The starting design is an antibody Fv directed at a Bacillaceae nucleotidyltransferase, or possibly one domain of it.

Target: MRDAPELKRIREEAKQVLLEGPDLWSESVIREKRYFITDLLEDFIGCSSRDEGIFIAGSLAERTGDFILRTNKCWSGSSKWLLRALKRHDPTIAGQFSDAFDRYYRNGEKESVIQLVDEAMVPHGGRLFEGFSIGKDT

Starting Fv: VH: EVQLLESGPGLVKPSQTLSLTCTVSGGSISSDGDLWSWIRQHPGKGLEWIGYIDSTGRTDYNPSLKSRVAMSVDTSKNQFSLTLSSVTAADTAVYYCARSEGGGNWFDIWGQGTLVTVSS VL: DIQMTQSPSSLSASVGDRVTIACRASQSITGYLNWYQQKPGKAPKLLIYATSYLQSGVPSRFSGSGSGTDFTLTISSVRPEDFATYFCQQFYSLPLTFGQGTKVDIK

The two are predicted to dock like this:
Amino acid sequence: MRDAPELKRIREEAKQVLLEGPDLWSESVIREKRYFITDLLEDFIGCSSRDEGIFIAGSLAERTGDFILRTNKCWSGSSKWLLRALKRHDPTIAGQFSDAFDRYYRNGEKESVIQLVDEAMVPHGGRLFEGFSIGKDT
Amino acid sequence: EVQLLESGPGLVKPSQTLSLTCTVSGGSISSDGDLWSWIRQHPGKGLEWIGYIDSTGRTDYNPSLKSRVAMSVDTSKNQFSLTLSSVTAADTAVYYCARSEGGGNWFDIWGQGTLVTVSS
Amino acid sequence: DIQMTQSPSSLSASVGDRVTIACRASQSITGYLNWYQQKPGKAPKLLIYATSYLQSGVPSRFSGSGSGTDFTLTISSVRPEDFATYFCQQFYSLPLTFGQGTKVDIK
């Protein structure tokens, strides 16, 4: 492919957008995400049905991964692209994800998932306790 | 800059109701997601969290006090309030109001505190 | 309720000393711990939130570390203005609870 000046400029502009990352979530959006993650986490903790727990765990993985990436100004993704985005951001966190959810899916062990979700929210105020209402500030 | 100021009677007789008001200035009590707390400090016993209220009036209380405590918010006056019923000498403390910005569960702004003495 | 225990109850230090204050939770609280400074006759002031994050305006000589049940506040080189009582506070679950305090006296 020939390297035309306009194509080179477009390529460099796209690279800069990817390097800069997305806009950070507002405090209101972060609180909304903490609300929904907390709600899912409480369902997961209280869940006695393994089949239901499997579906809740899937939602926790997606929302927690997205939360980690977006609160660190990183582009997110879904499915395999979520894991790839986590690896690009922090290989240690990505390994913790794989280990935690593998333990749950293989053995029903909830504690590593709970700890991972709780750790993601620590710098943002932790679980959102009862009584909060989330407005439409999007 | 946001400031908090406690007001209310400094002396309350046993079995009566303690009532305090916190006035918010330099900011709005209706700020999205902020939590407004009462915290008290007993002589020689440290700090005790009493409860939270948000701008819509939703509350969480310390279970040790829940049967005696009520909190309210008046957004038109930029104030929130505490009542503690059936007080005893054990309720003697310095009472602080405090803010948790965005519901972060750390108290980033405190009032100056007001001493409430329960004495017959 | 999660109980928070601080040690020591009090200590004395010379200007320039490294000061370390411990806080222990009765159960794991992950990293859900804050530190406050309180000077005589004044309200507490937030120093550190979420274990290790310095609140705006807090000098860099203050630092926090720990996880699980064991947490530490460190003053790398204590100054005369650091004479105060220090409190830890957990926010892992309600009710929010505080340590009993550590008084730091400066010689």

The structures and binding changes described here all come from prediction rather than measurement. HC and LC mark the antibody's heavy and light chains, each numbered sequentially, and unprefixed residues belong to the target.

The Fv sits across two helices and a loop. HC Asp32 and the backbone of HC Gly103 reach Arg31 and Arg34 on one helix, while the light chain rests on the other around Asp118 and Val122. HC Asn105, HC Trp106 and LC Phe91 converge on Gly125 in the loop.

## Mutant 1: HC Asp60Arg and HC Gly102His

HC Asp60, in CDR-H2, lies near the like charge of Glu130, and HC Gly102, in CDR-H3, grazes Glu27, Arg31 and Arg34. Predicted affinity for this double mutant is far lower than for the starting design, our first incumbent.

There is no reliable pose to inspect. Reversing the charge looks sensible on paper, but histidine may crowd the helix, and the two effects cannot be separated.

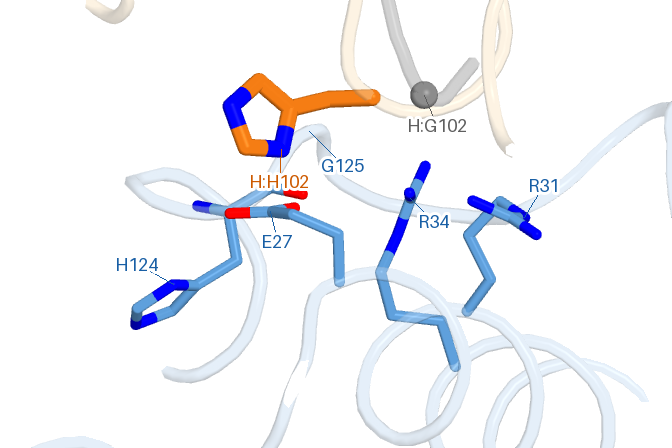
HC Gly102His by Glu27, Arg31 and Arg34, with the old residue gray, the new one orange and the target blue. Each close-up shows one of several predicted models, with close polar atoms joined by dashes; the discussion ignores those that don't recur across predictions.

## Mutant 2: LC Phe91Ser

LC Phe91, in CDR-L3, lays its ring against Gly125. With serine here, predicted binding seems much weaker than the incumbent's.

The complex cannot be modelled with confidence. Glycine leaves the target's backbone exposed to a flat ring, and serine is probably too small and polar to cover it.

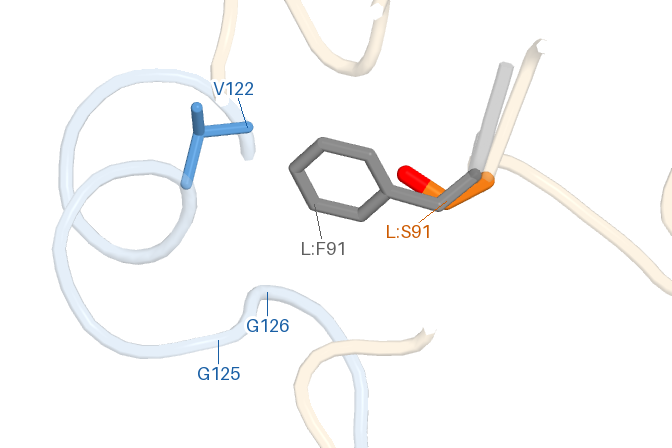
LC Phe91Ser beside Val122, Gly125 and Gly126.

## Mutant 3: HC Asp60Tyr

This time HC Asp60, the neighbour of Glu130, changes alone. The mutant shows far poorer predicted binding.

Its placement is uncertain. Both mutants that remove this apparent repulsion fare badly, so the aspartate may support its own loop, or larger side chains may not fit.

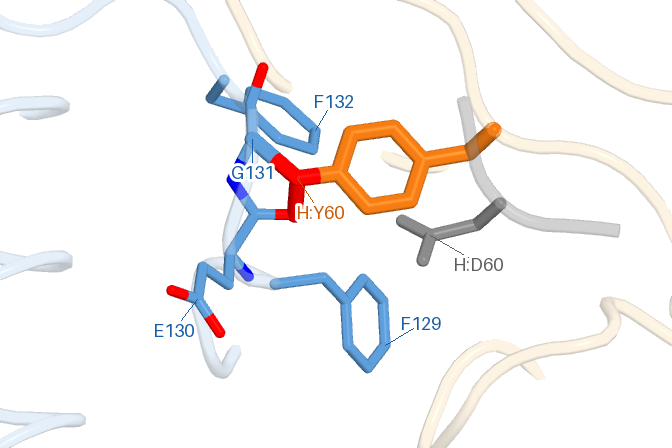
HC Asp60Tyr near Phe129, Glu130, Gly131 and Phe132.

## Mutant 4: HC Arg58Ser and HC Asn105Val

HC Arg58, in CDR-H2, leans on Gly131. HC Asn105, in CDR-H3, hydrogen-bonds to the Gly125 backbone and touches Phe129. What follows from changing both is a severe impairment of modelled binding.

No convincing pose emerges. Valine's side chain cannot make the asparagine's hydrogen bond, a plausible cost, though the serine may contribute.

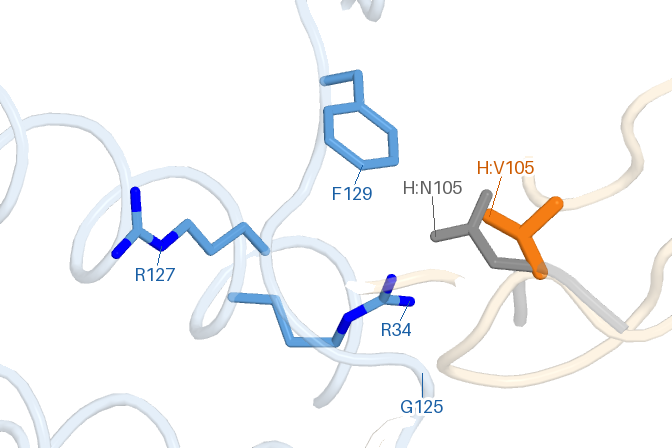
HC Asn105Val, overlaid on the earlier pose, with Arg34, Gly125, Arg127 and Phe129.

## Mutant 5: LC Tyr49Leu

LC Tyr49 is a framework residue that only brushes Pro123. Putting leucine here is expected to reduce affinity sharply.

The docking becomes unreliable, which so slight a contact does not explain. The tyrosine may help hold the neighbouring binding loops in place.

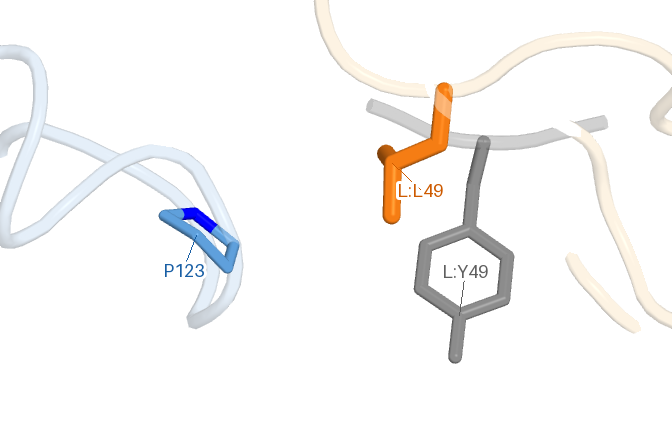
LC Tyr49Leu next to Pro123.

## Mutant 6: HC Glu101Leu and LC Tyr53Gly

HC Glu101, in CDR-H3, sits near the like charge of Glu27, and LC Tyr53, in CDR-L2, rests on Pro123. Against the incumbent, the mutant's computed affinity is far lower.

Again the pose is undetermined. Losing a whole aromatic ring could outweigh any relief of repulsion, but neither mutation is tested alone.

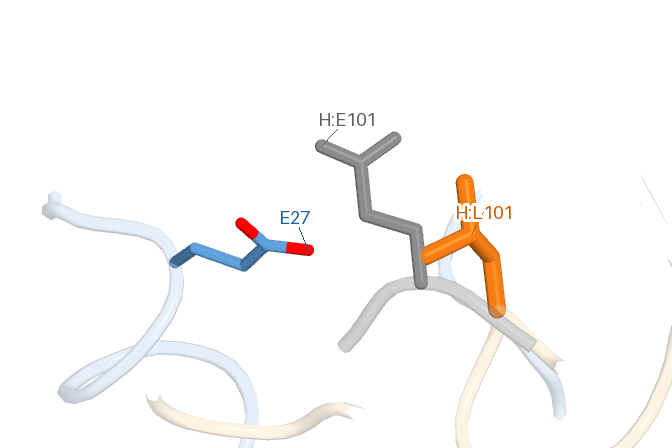
HC Glu101Leu, superposed on the earlier pose, near Glu27.

## Mutant 7: HC Asp32Arg and HC Gly102Thr

HC Asp32, in CDR-H1, forms a salt bridge with Arg31 and hydrogen-bonds to both it and Ser28. HC Gly102 skims the same helix. Binding seems much weaker in the prediction.

No trustworthy structure results. The new arginine would face the positive charge of Arg31, and threonine adds a branched side chain where there may be little room.

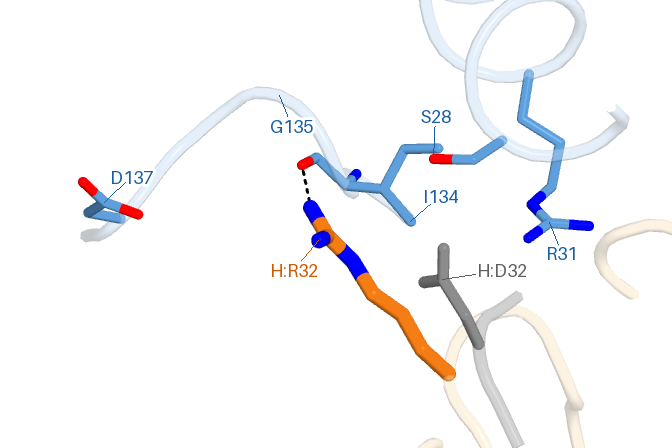
HC Asp32Arg with Ser28, Arg31 and Asp137.

## Mutant 8: HC Asp32Ile and LC Tyr32Leu

HC Asp32 is the salt-bridge partner of Arg31. LC Tyr32, in CDR-L1, hydrogen-bonds to the Asp118 backbone and lies against Asp118, Val122 and Gly126. The mutant shows better predicted binding and becomes the incumbent, with both mutations carried forward.

The pose shifts. HC Ile32 makes no lasting contact, while LC Leu32 nestles against Asp118 and Arg127. HC Asn105 trades its hydrogen bond to the Gly125 backbone for one to that of Arg127. LC Thr30 leaves Glu119 to touch Gln115 and hydrogen-bond to Asp118, and HC Glu101 is no longer close to Glu27. The smaller leucine may allow this reseating, though this pair alone cannot establish that.

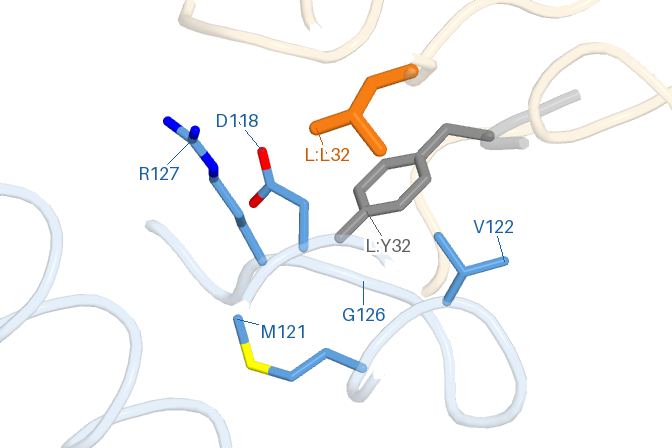
LC Tyr32Leu among Asp118, Val122, Gly126 and Arg127.

## Mutant 9: LC Thr30Ile

LC Thr30, in CDR-L1, now touches Gln115 and hydrogen-bonds to Asp118. Changing it to isoleucine brings a large loss in predicted binding.

The Fv finds no dependable position. Isoleucine keeps threonine's branching but lacks its hydroxyl, so the bond to Asp118 probably matters.

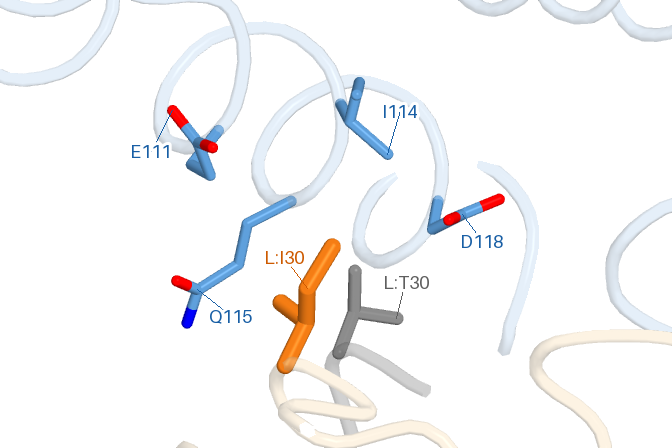
LC Thr30Ile facing Glu111, Ile114, Gln115 and Asp118.

## Mutant 10: LC Ala50Leu and LC Leu94Asp

LC Ala50, in CDR-L2, sits against Val122, and LC Leu94, in CDR-L3, against Phe129. Together the mutations are predicted to cut affinity steeply.

With no firm pose, either could be responsible. Leucine may overfill the space by Val122, and aspartate puts a charge against a hydrophobic ring.

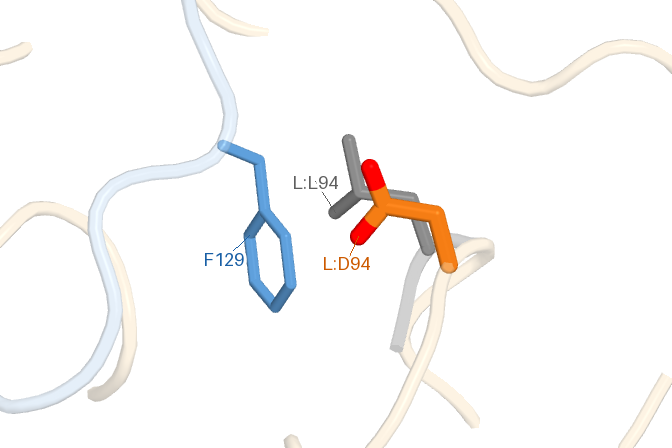
LC Leu94Asp, placed on the earlier pose, beside Phe129.

## Mutant 11: HC Ile32Asp

HC Ile32, which has no persistent target contact, reverts to aspartate. Predicted affinity is higher than the incumbent's, and this mutant takes over.

The salt bridge to Arg31 returns and likely accounts for the gain. The design now differs from the start only by LC Tyr32Leu, so the leucine is beneficial by itself and apparently outweighed the isoleucine's cost in mutant 8.

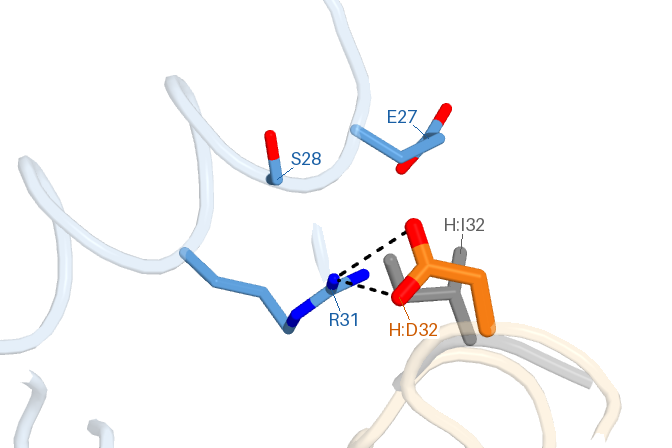
HC Ile32Asp by Glu27, Ser28 and Arg31.

## Mutant 12: LC Tyr92Phe

LC Tyr92, in CDR-L3, lies against Arg127 and hydrogen-bonds to it through its own backbone. With phenylalanine, modelled binding seems weaker than the incumbent's.

The new ring keeps both interactions and also touches Ile45 and Ile114, so the contacts do not explain the decline. The hydroxyl may simply suit a partly polar spot.

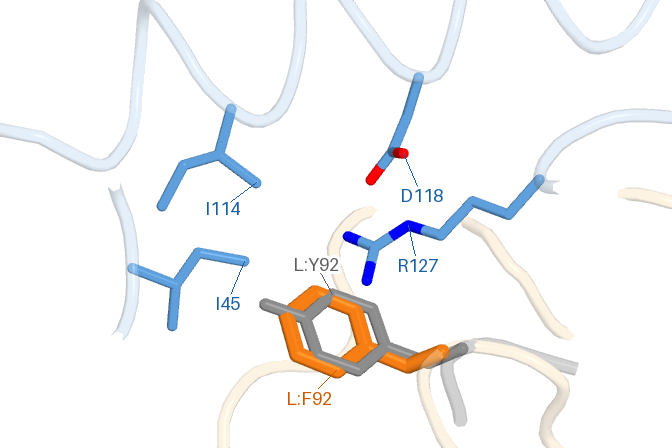
LC Tyr92Phe among Ile45, Ile114, Asp118 and Arg127.

## Mutant 13: HC Gly104Leu and HC Asn105Tyr

HC Gly104, in CDR-H3, lightly touches Arg34 and Gly125, while HC Asn105 bonds to the Arg127 backbone. The mutant shows poorer computed binding.

HC Leu104 meets Gly125, and HC Tyr105 lies on Leu128 and Phe129, hydrogen-bonding to the latter's backbone. LC Thr30 gains packing on Asp118. However, the bond to the Arg127 backbone goes, as does one from the HC Gly102 backbone to Arg34. Two bulky neighbours may push CDR-H3 out of its preferred seat.

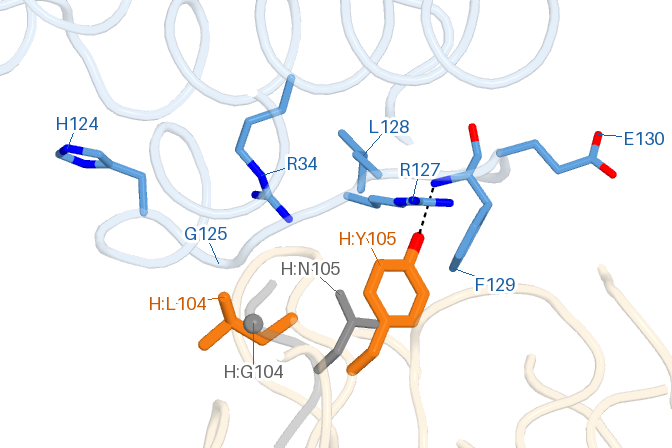
HC Gly104Leu and HC Asn105Tyr with Arg34, Gly125, Arg127, Leu128 and Phe129.

## Mutant 14: HC Arg58Gln and HC Gly104Ala

HC Arg58 now only skims Gly131, Phe132, Ser133 and Thr138, and HC Gly104 grazes Arg34 and Gly125. What follows from these two mutations is an enhancement of predicted binding, and both are kept.

HC Gln58 just reaches Gly131. HC Ala104 packs against Gly125, and HC Asn105 gains a backbone-to-backbone hydrogen bond with that glycine. A methyl group may fill the gap without disturbing the loop, although the glutamine could share the credit.

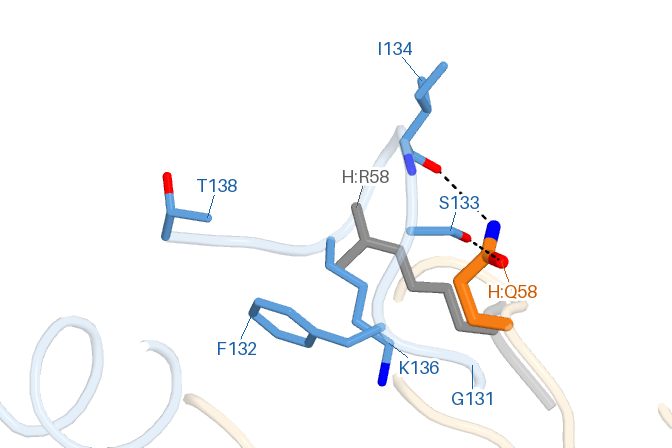
HC Arg58Gln near Gly131, Phe132, Ser133 and Thr138.

## The resulting design

Mutant 14 is the best overall, carrying HC Arg58Gln, HC Gly104Ala and LC Tyr32Leu. Its interface is confidently modelled, and its predicted binding is far better than at the start.

Final Fv: VH: EVQLLESGPGLVKPSQTLSLTCTVSGGSISSDGDLWSWIRQHPGKGLEWIGYIDSTGQTDYNPSLKSRVAMSVDTSKNQFSLTLSSVTAADTAVYYCARSEGGANWFDIWGQGTLVTVSS VL: DIQMTQSPSSLSASVGDRVTIACRASQSITGLLNWYQQKPGKAPKLLIYATSYLQSGVPSRFSGSGSGTDFTLTISSVRPEDFATYFCQQFYSLPLTFGQGTKVDIK

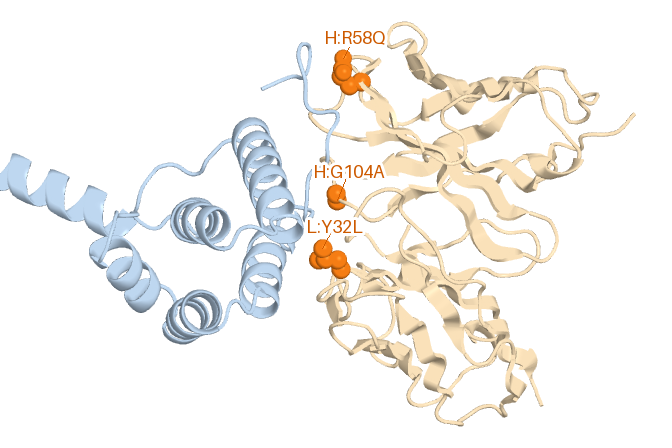
The final complex, with the target pale blue, the Fv pale orange and the changed side chains as orange spheres.

## What this target wants

The predictions favor an acid at HC 32 to pair with Arg31, and a compact CDR-H3. In that loop, the backbones of HC Gly102 and HC Gly103 bond to Arg34, HC Ala104 and HC Trp106 cover Gly125, and HC Asn105 bonds to the backbone of Gly125 and Arg127.

On the light chain, they favor leucine over tyrosine at LC 32, a hydroxyl at LC 30 for Asp118, and tyrosine at LC 92 against Arg127. The nonpolar contacts of LC Ala50 and LC Tyr53 with Val122, and of LC Leu94 with Phe129, look worth preserving, though they are tested only in double mutants.

The predictions argue against giving up the rings of LC Phe91 and LC Tyr49, and against replacing HC Asp60 with a large residue merely because Glu130 is nearby. Every mutant with a bulkier residue at HC 102, or without asparagine at HC 105, also fares worse, always with a second mutation present.